# Side-chain edits at a nanobody interface with a PPC domain

A phenylalanine on a β-strand was the only aromatic residue in the site examined on this PPC domain-containing protein. Structures and changes in binding were all predicted, and none was measured.

Target: MGRVVYARIAPNEDLVLGVEKLCLAEGFRNAFVRGALGSLVDACLGTRSGAFLQIRGPAVEIVSIAGEVRAQPDGSLRASLTGVVADTEGSVYGGPFIAGANPVCMTFEVTLEEWLPAEKPQAA

Starting nanobody: EVQLVESGGGLVQAGESLRLSCAASGSISEFLNIGWYRQPPGKQREGVAAITSDGRTHYAESVKGRFAISKANAKNTVYLQMNSLRPEDTAVYYCKVIRNFRSYWGQGTQVTVSS

Predicted starting complex, target first:
Amino acid sequence: MGRVVYARIAPNEDLVLGVEKLCLAEGFRNAFVRGALGSLVDACLGTRSGAFLQIRGPAVEIVSIAGEVRAQPDGSLRASLTGVVADTEGSVYGGPFIAGANPVCMTFEVTLEEWLPAEKPQAA
Amino acid sequence: EVQLVESGGGLVQAGESLRLSCAASGSISEFLNIGWYRQPPGKQREGVAAITSDGRTHYAESVKGRFAISKANAKNTVYLQMNSLRPEDTAVYYCKVIRNFRSYWGQGTQVTVSS
């Protein structure tokens, strides 16, 4: 059973990098993002065509977010986050969050659950 | 406050290269959401390249392999190296940063690629 942490990403920090940083600070090698609440100054999502979709703020609302953080072979952590955001006019946009392009506006609160390998009995 | 000044644009032939610069004034604090955007004639502004604080880069598919974003923290400058330019790269290019909950955009620099 993995640990569950409720944490905040500071204003003016990137959503994706912030989640990676929180996992590193908690000693998580692998984690799921279980839930989140917050807003972004602007949002930037990838599209299936490979373009950047820029959603102008202020205060772009995070409607939903899901994803994971995985340890890489070089020891670094990589977050893969997807979600839905709403602009100030109520339009909704979905896709993967582009790292470095999704700055937290006032607050971002997230629940992270450490993923542990399934525990197996040792052979007797 | 942050002021951004783009330079390095101009008129070039297809297949040539240009290097854009974005000089930031004010604080030397690390910027968040550092990127290049462009607005082609009669079209909406689109993202081109972004760089994270730890140096991770992302590119629009239309420019991947041809353009490279970089930054020189000591100079408060962001660069966009544009190689193998095509007429469809013709646009006004803007840099963008975010600091203290505010987006800052440069005034833009024109890049025109003739065939």

Nanobody numbering runs sequentially along the chain. Each step made one edit to the running best.

## Around target Phe52 and Ala101

The first step, N33F, replaced a CDR1 asparagine that lay against target Ala101. The predicted outcome was a large gain of affinity, and the edit was carried forward. Phe33 covered target Gly100 as well as Ala101, a surface probably better suited to a nonpolar ring than an amide. Binder Tyr37 also left target Gln54 and joined binder Ala50 against target Phe52.

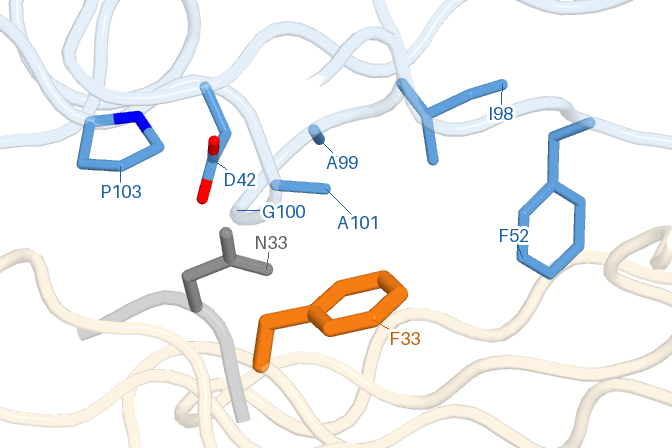
N33F near target Gly100, Ala101 and Phe52, with the old side chain gray, the new one orange and target residues blue. Here and below, any dashes link polar atoms that lie close in one sampled model; the text goes by what most predictions agree on, which may be fewer bonds.

F33E exchanged that ring for a carboxylate. The variant was predicted to be far less able to bind. Glu33 reached the same two residues, probably shedding water with no positive partner to compensate, and binder Tyr37 and Ala50 lost target Phe52.

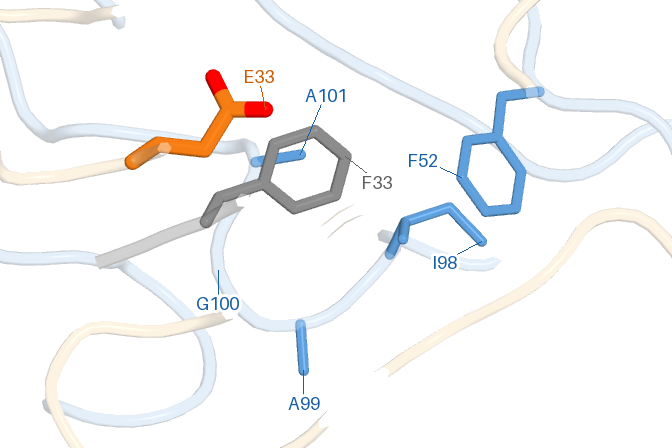
F33E beside target Gly100 and Ala101.

H58T replaced a CDR2 histidine that hydrogen-bonded to the backbone of target Gly50 and rested on target Phe52 and Ile98. Its computed affinity trailed that of the running best by far. Threonine kept the packing but lost the hydrogen bond, presumably for lack of reach. A backbone bond between binder Gly47 and target Phe52 also disappeared.

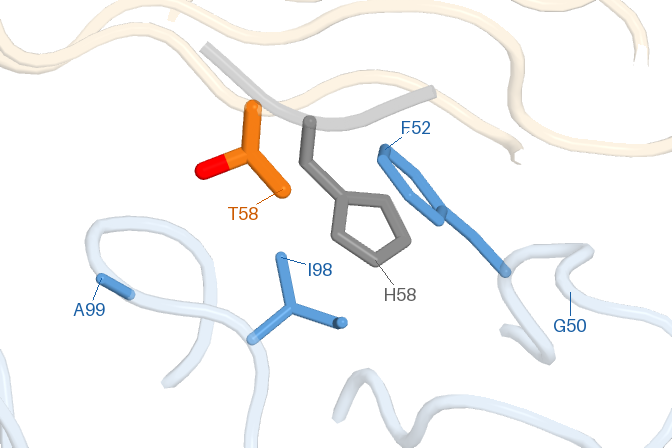
H58T near target Gly50, Phe52 and Ile98.

F33Y added a hydroxyl to the ring covering target Gly100 and Ala101. It produced much looser modelled binding. Both contacts survived, but binder Tyr37, His58 and Glu61 lost interactions along target Ser49 to Phe52. Like the asparagine and glutamate results, this suggested that polar groups fitted poorly here.

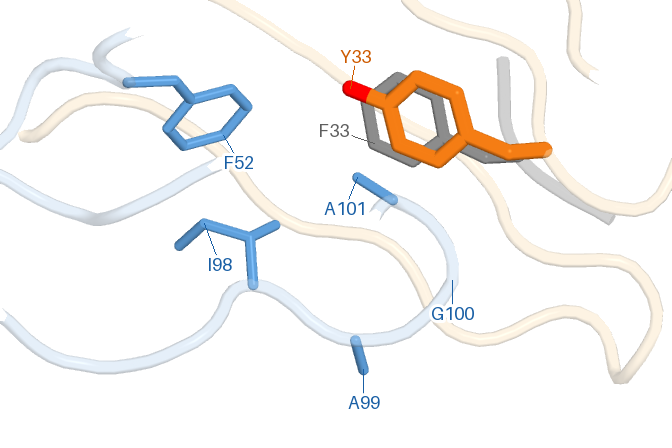
F33Y beside target Gly100, Ala101 and Phe52.

A50M lengthened a CDR2 alanine that touched target Phe52. A large loss of affinity was predicted. Methionine additionally reached target Cys44, but the binder shifted and its Tyr37 and Gly47 lost target Phe52. The extra bulk probably disrupted a close fit.

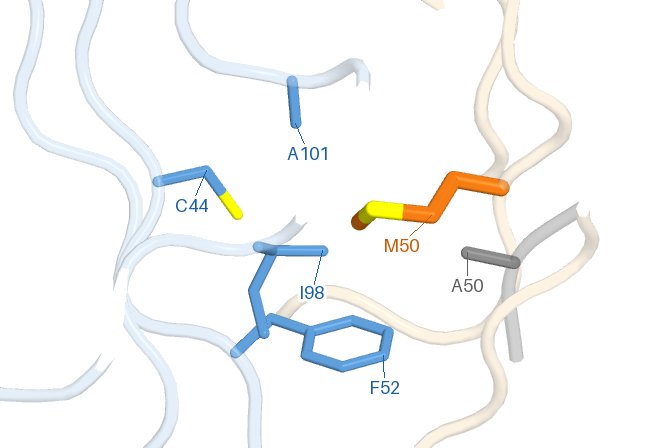
A50M near target Cys44 and Phe52.

Y59R replaced a CDR2 tyrosine that only grazed target Gly50. The binder was expected to remain about as able to bind, and the edit was not kept. Arginine made the same marginal contact, suggesting that this side chain contributed little.

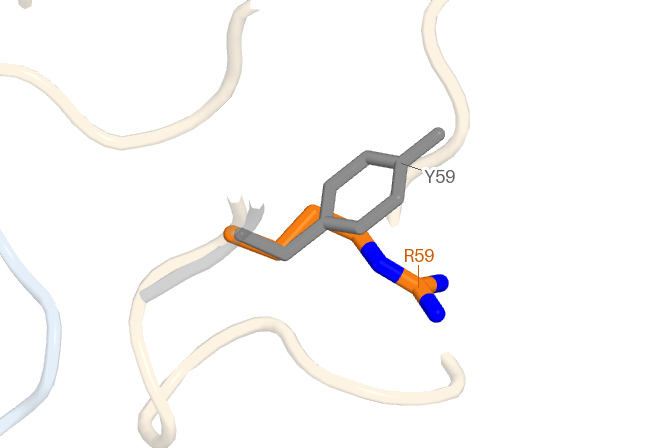
Y59R, with no target residue close enough to be drawn.

H58Q placed an amide where histidine had engaged target Gly50, Phe52 and Ile98. Its predicted affinity trailed that of the running best. Gln58 instead packed against target Ala99 and hydrogen-bonded to its backbone. As with threonine, the inference was that the substitute could not supply both the packing and the bond to Gly50.

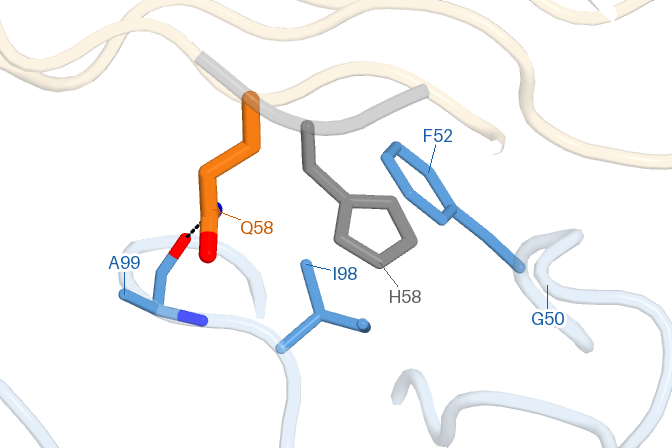
H58Q among target Gly50, Phe52, Ile98 and Ala99.

A50V introduced a branched side chain where alanine met target Phe52. Modelled binding was much looser. Valine retained that contact, but the binder shifted, its Tyr37 moving to target Gln54 and its Glu46 leaving target Ala51. Even two extra methyl groups appeared to crowd the site.

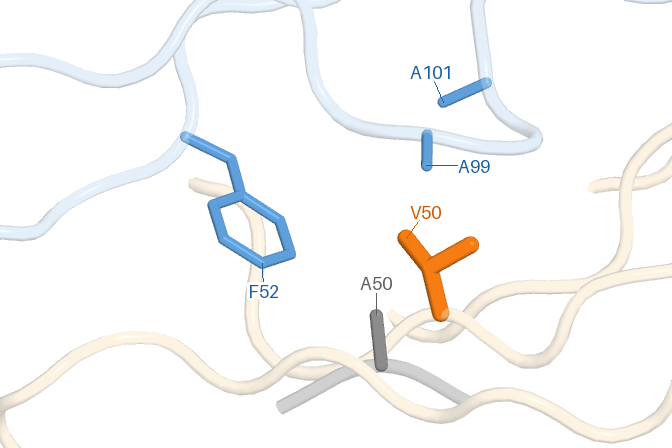
A50V beside target Phe52, Ala99 and Ala101.

## The flanks around target Glu20 and Asn12

R56L replaced a CDR2 arginine that formed a salt bridge with target Glu20 and lay against target Ala99 and the like-charged Arg78. The predicted outcome was a large loss of affinity. No reliable binding arrangement emerged, so new contacts could not be assigned. Losing the salt bridge plausibly outweighed any relief from repulsion.

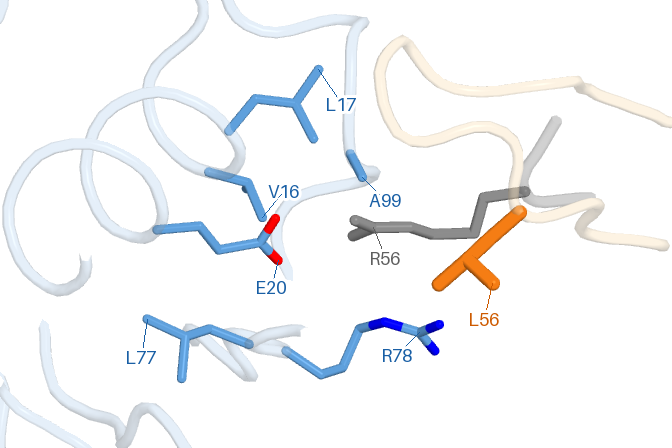
R56L laid onto the earlier design's pose, near target Glu20, Arg78 and Ala99.

F101G removed a CDR3 ring that contacted target Asn12 and Val41. The variant was predicted to be better able to bind and became the running best. Glycine only brushed those residues and target Pro103, so the contacts did not explain the gain. Less crowding or a more flexible loop may have helped.

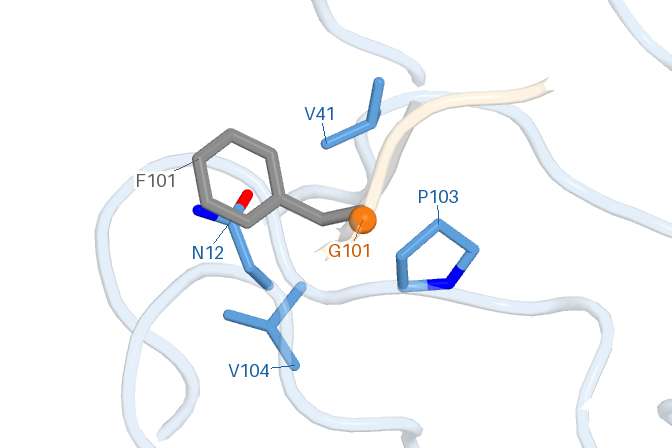
F101G near target Asn12, Val41 and Pro103.

L32Y enlarged a CDR1 leucine in faint contact with target Asp14, Leu17 and Gly100. Its computed affinity roughly equalled that of the running best, and it was not adopted. Tyrosine hydrogen-bonded to the backbone of target Asn12 and packed against target Glu13, Asp14 and Leu17. These apparently peripheral contacts brought no evident benefit.

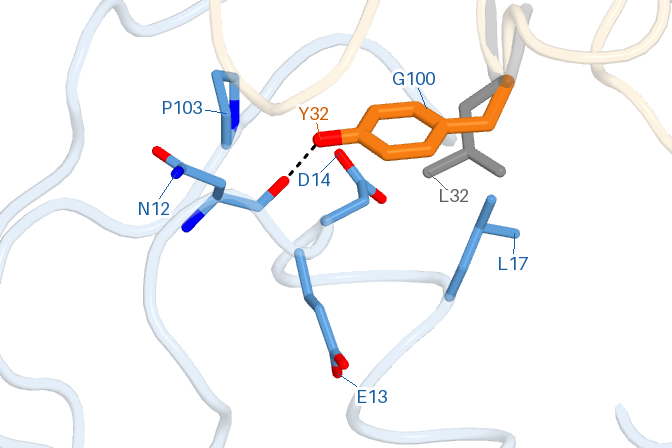
L32Y beside target Asn12, Glu13, Asp14 and Leu17.

R56P put proline in place of the arginine paired with target Glu20. Predicted binding was far looser, again without a dependable arrangement of the two proteins. Proline might have strained CDR2, but the missing positive charge offered an explanation shared with leucine.

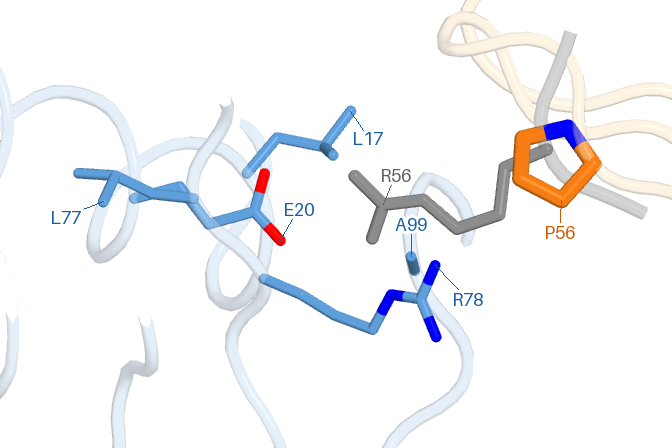
R56P near target Glu20, Arg78 and Ala99.

## Target Phe52, Gln54 and the neighbouring loops

A50V was repeated, now with F101G present, at the alanine facing target Phe52. A large loss of affinity was again predicted. Valine still touched the ring, while binder Tyr37 lost it and binder Glu46 and Arg56 lost their packing on target Ala51 and Ala99, respectively. Crowding remained the likely cause.

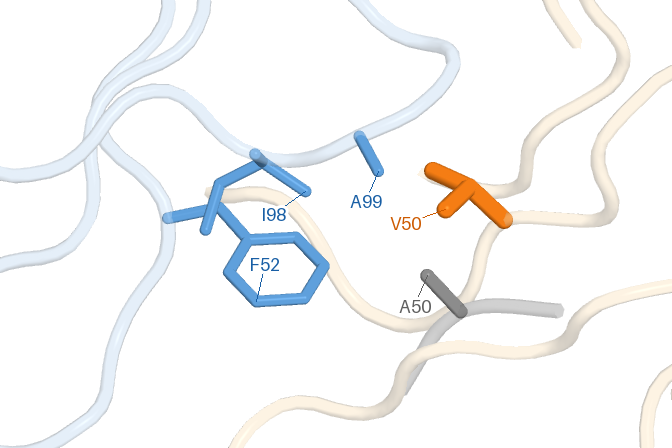
A50V near target Phe52, Ile98 and Ala99.

L32A shortened the leucine that skimmed target Asp14, Leu17 and Gly100. The variant was expected to bind about equally well and was set aside. Alanine stayed in faint contact with the latter two. Together with tyrosine, it suggested that size mattered little here.

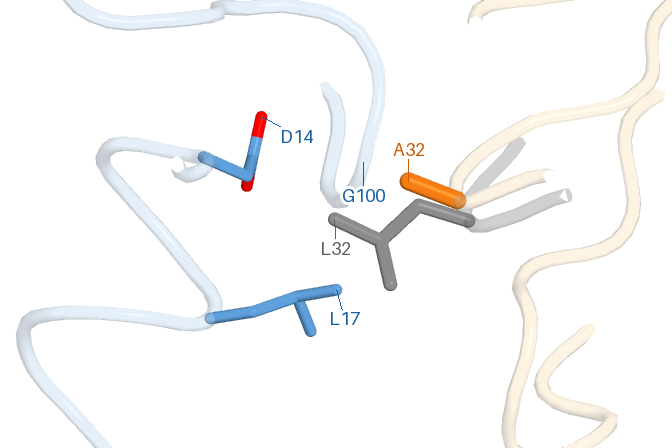
L32A near target Asp14, Leu17 and Gly100.

I98V trimmed a CDR3 isoleucine resting on target Ala101 and Pro103. Its predicted affinity about matched that of the running best, which was retained. Valine only grazed target Gly100 and Ala101, implying that the lost packing was modest in value.

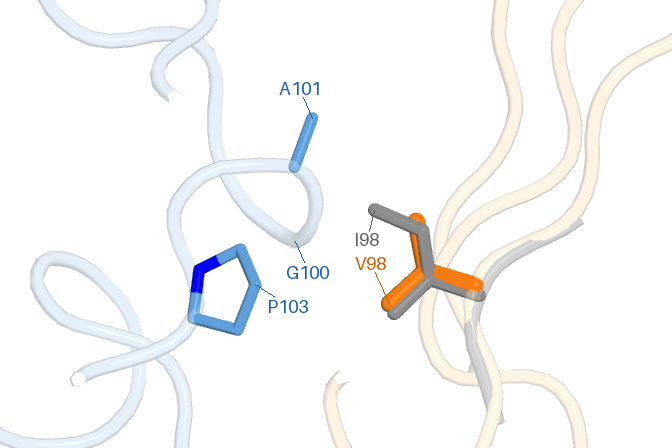
I98V beside target Gly100, Ala101 and Pro103.

K96A removed a CDR3 lysine that hydrogen-bonded to target Gln54. Modelled binding was roughly equivalent, and the edit was not carried forward. Alanine made no persistent target contact, but binder Ser103 gained a hydrogen bond to target Gln54 and may have compensated.

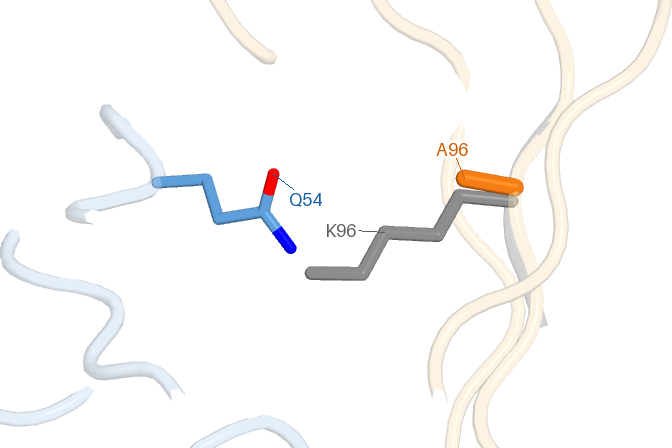
K96A near target Gln54.

## The interface as a whole

The best design overall was N33F+F101G. It was predicted to bind far better than the starting nanobody, through a confidently modelled interface.

Final nanobody: EVQLVESGGGLVQAGESLRLSCAASGSISEFLFIGWYRQPPGKQREGVAAITSDGRTHYAESVKGRFAISKANAKNTVYLQMNSLRPEDTAVYYCKVIRNGRSYWGQGTQVTVSS

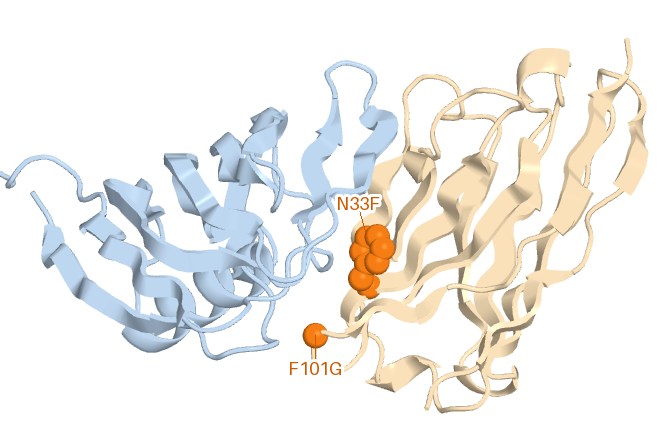
The final complex, with the target pale blue, the binder pale orange and the side chains differing from the start as orange spheres.

The predictions favored a close fit around target Phe52, with binder Tyr37 against the ring, a small alanine at binder position 50, and binder His58 combining packing with a bond to the target Gly50 backbone. Binder Gly47 and Glu61 added backbone hydrogen bonds to target Phe52 and Ser49. Target Gly100 and Ala101 were best served by phenylalanine at binder position 33, and target Glu20 by arginine at binder position 56. Glycine was preferred to phenylalanine at binder position 101, while positions 32, 59, 96 and 98 tolerated the edits tried. On these predictions, a binder should avoid polar groups at 33, added bulk at 50, loss of the arginine at 56, and threonine or glutamine at 58.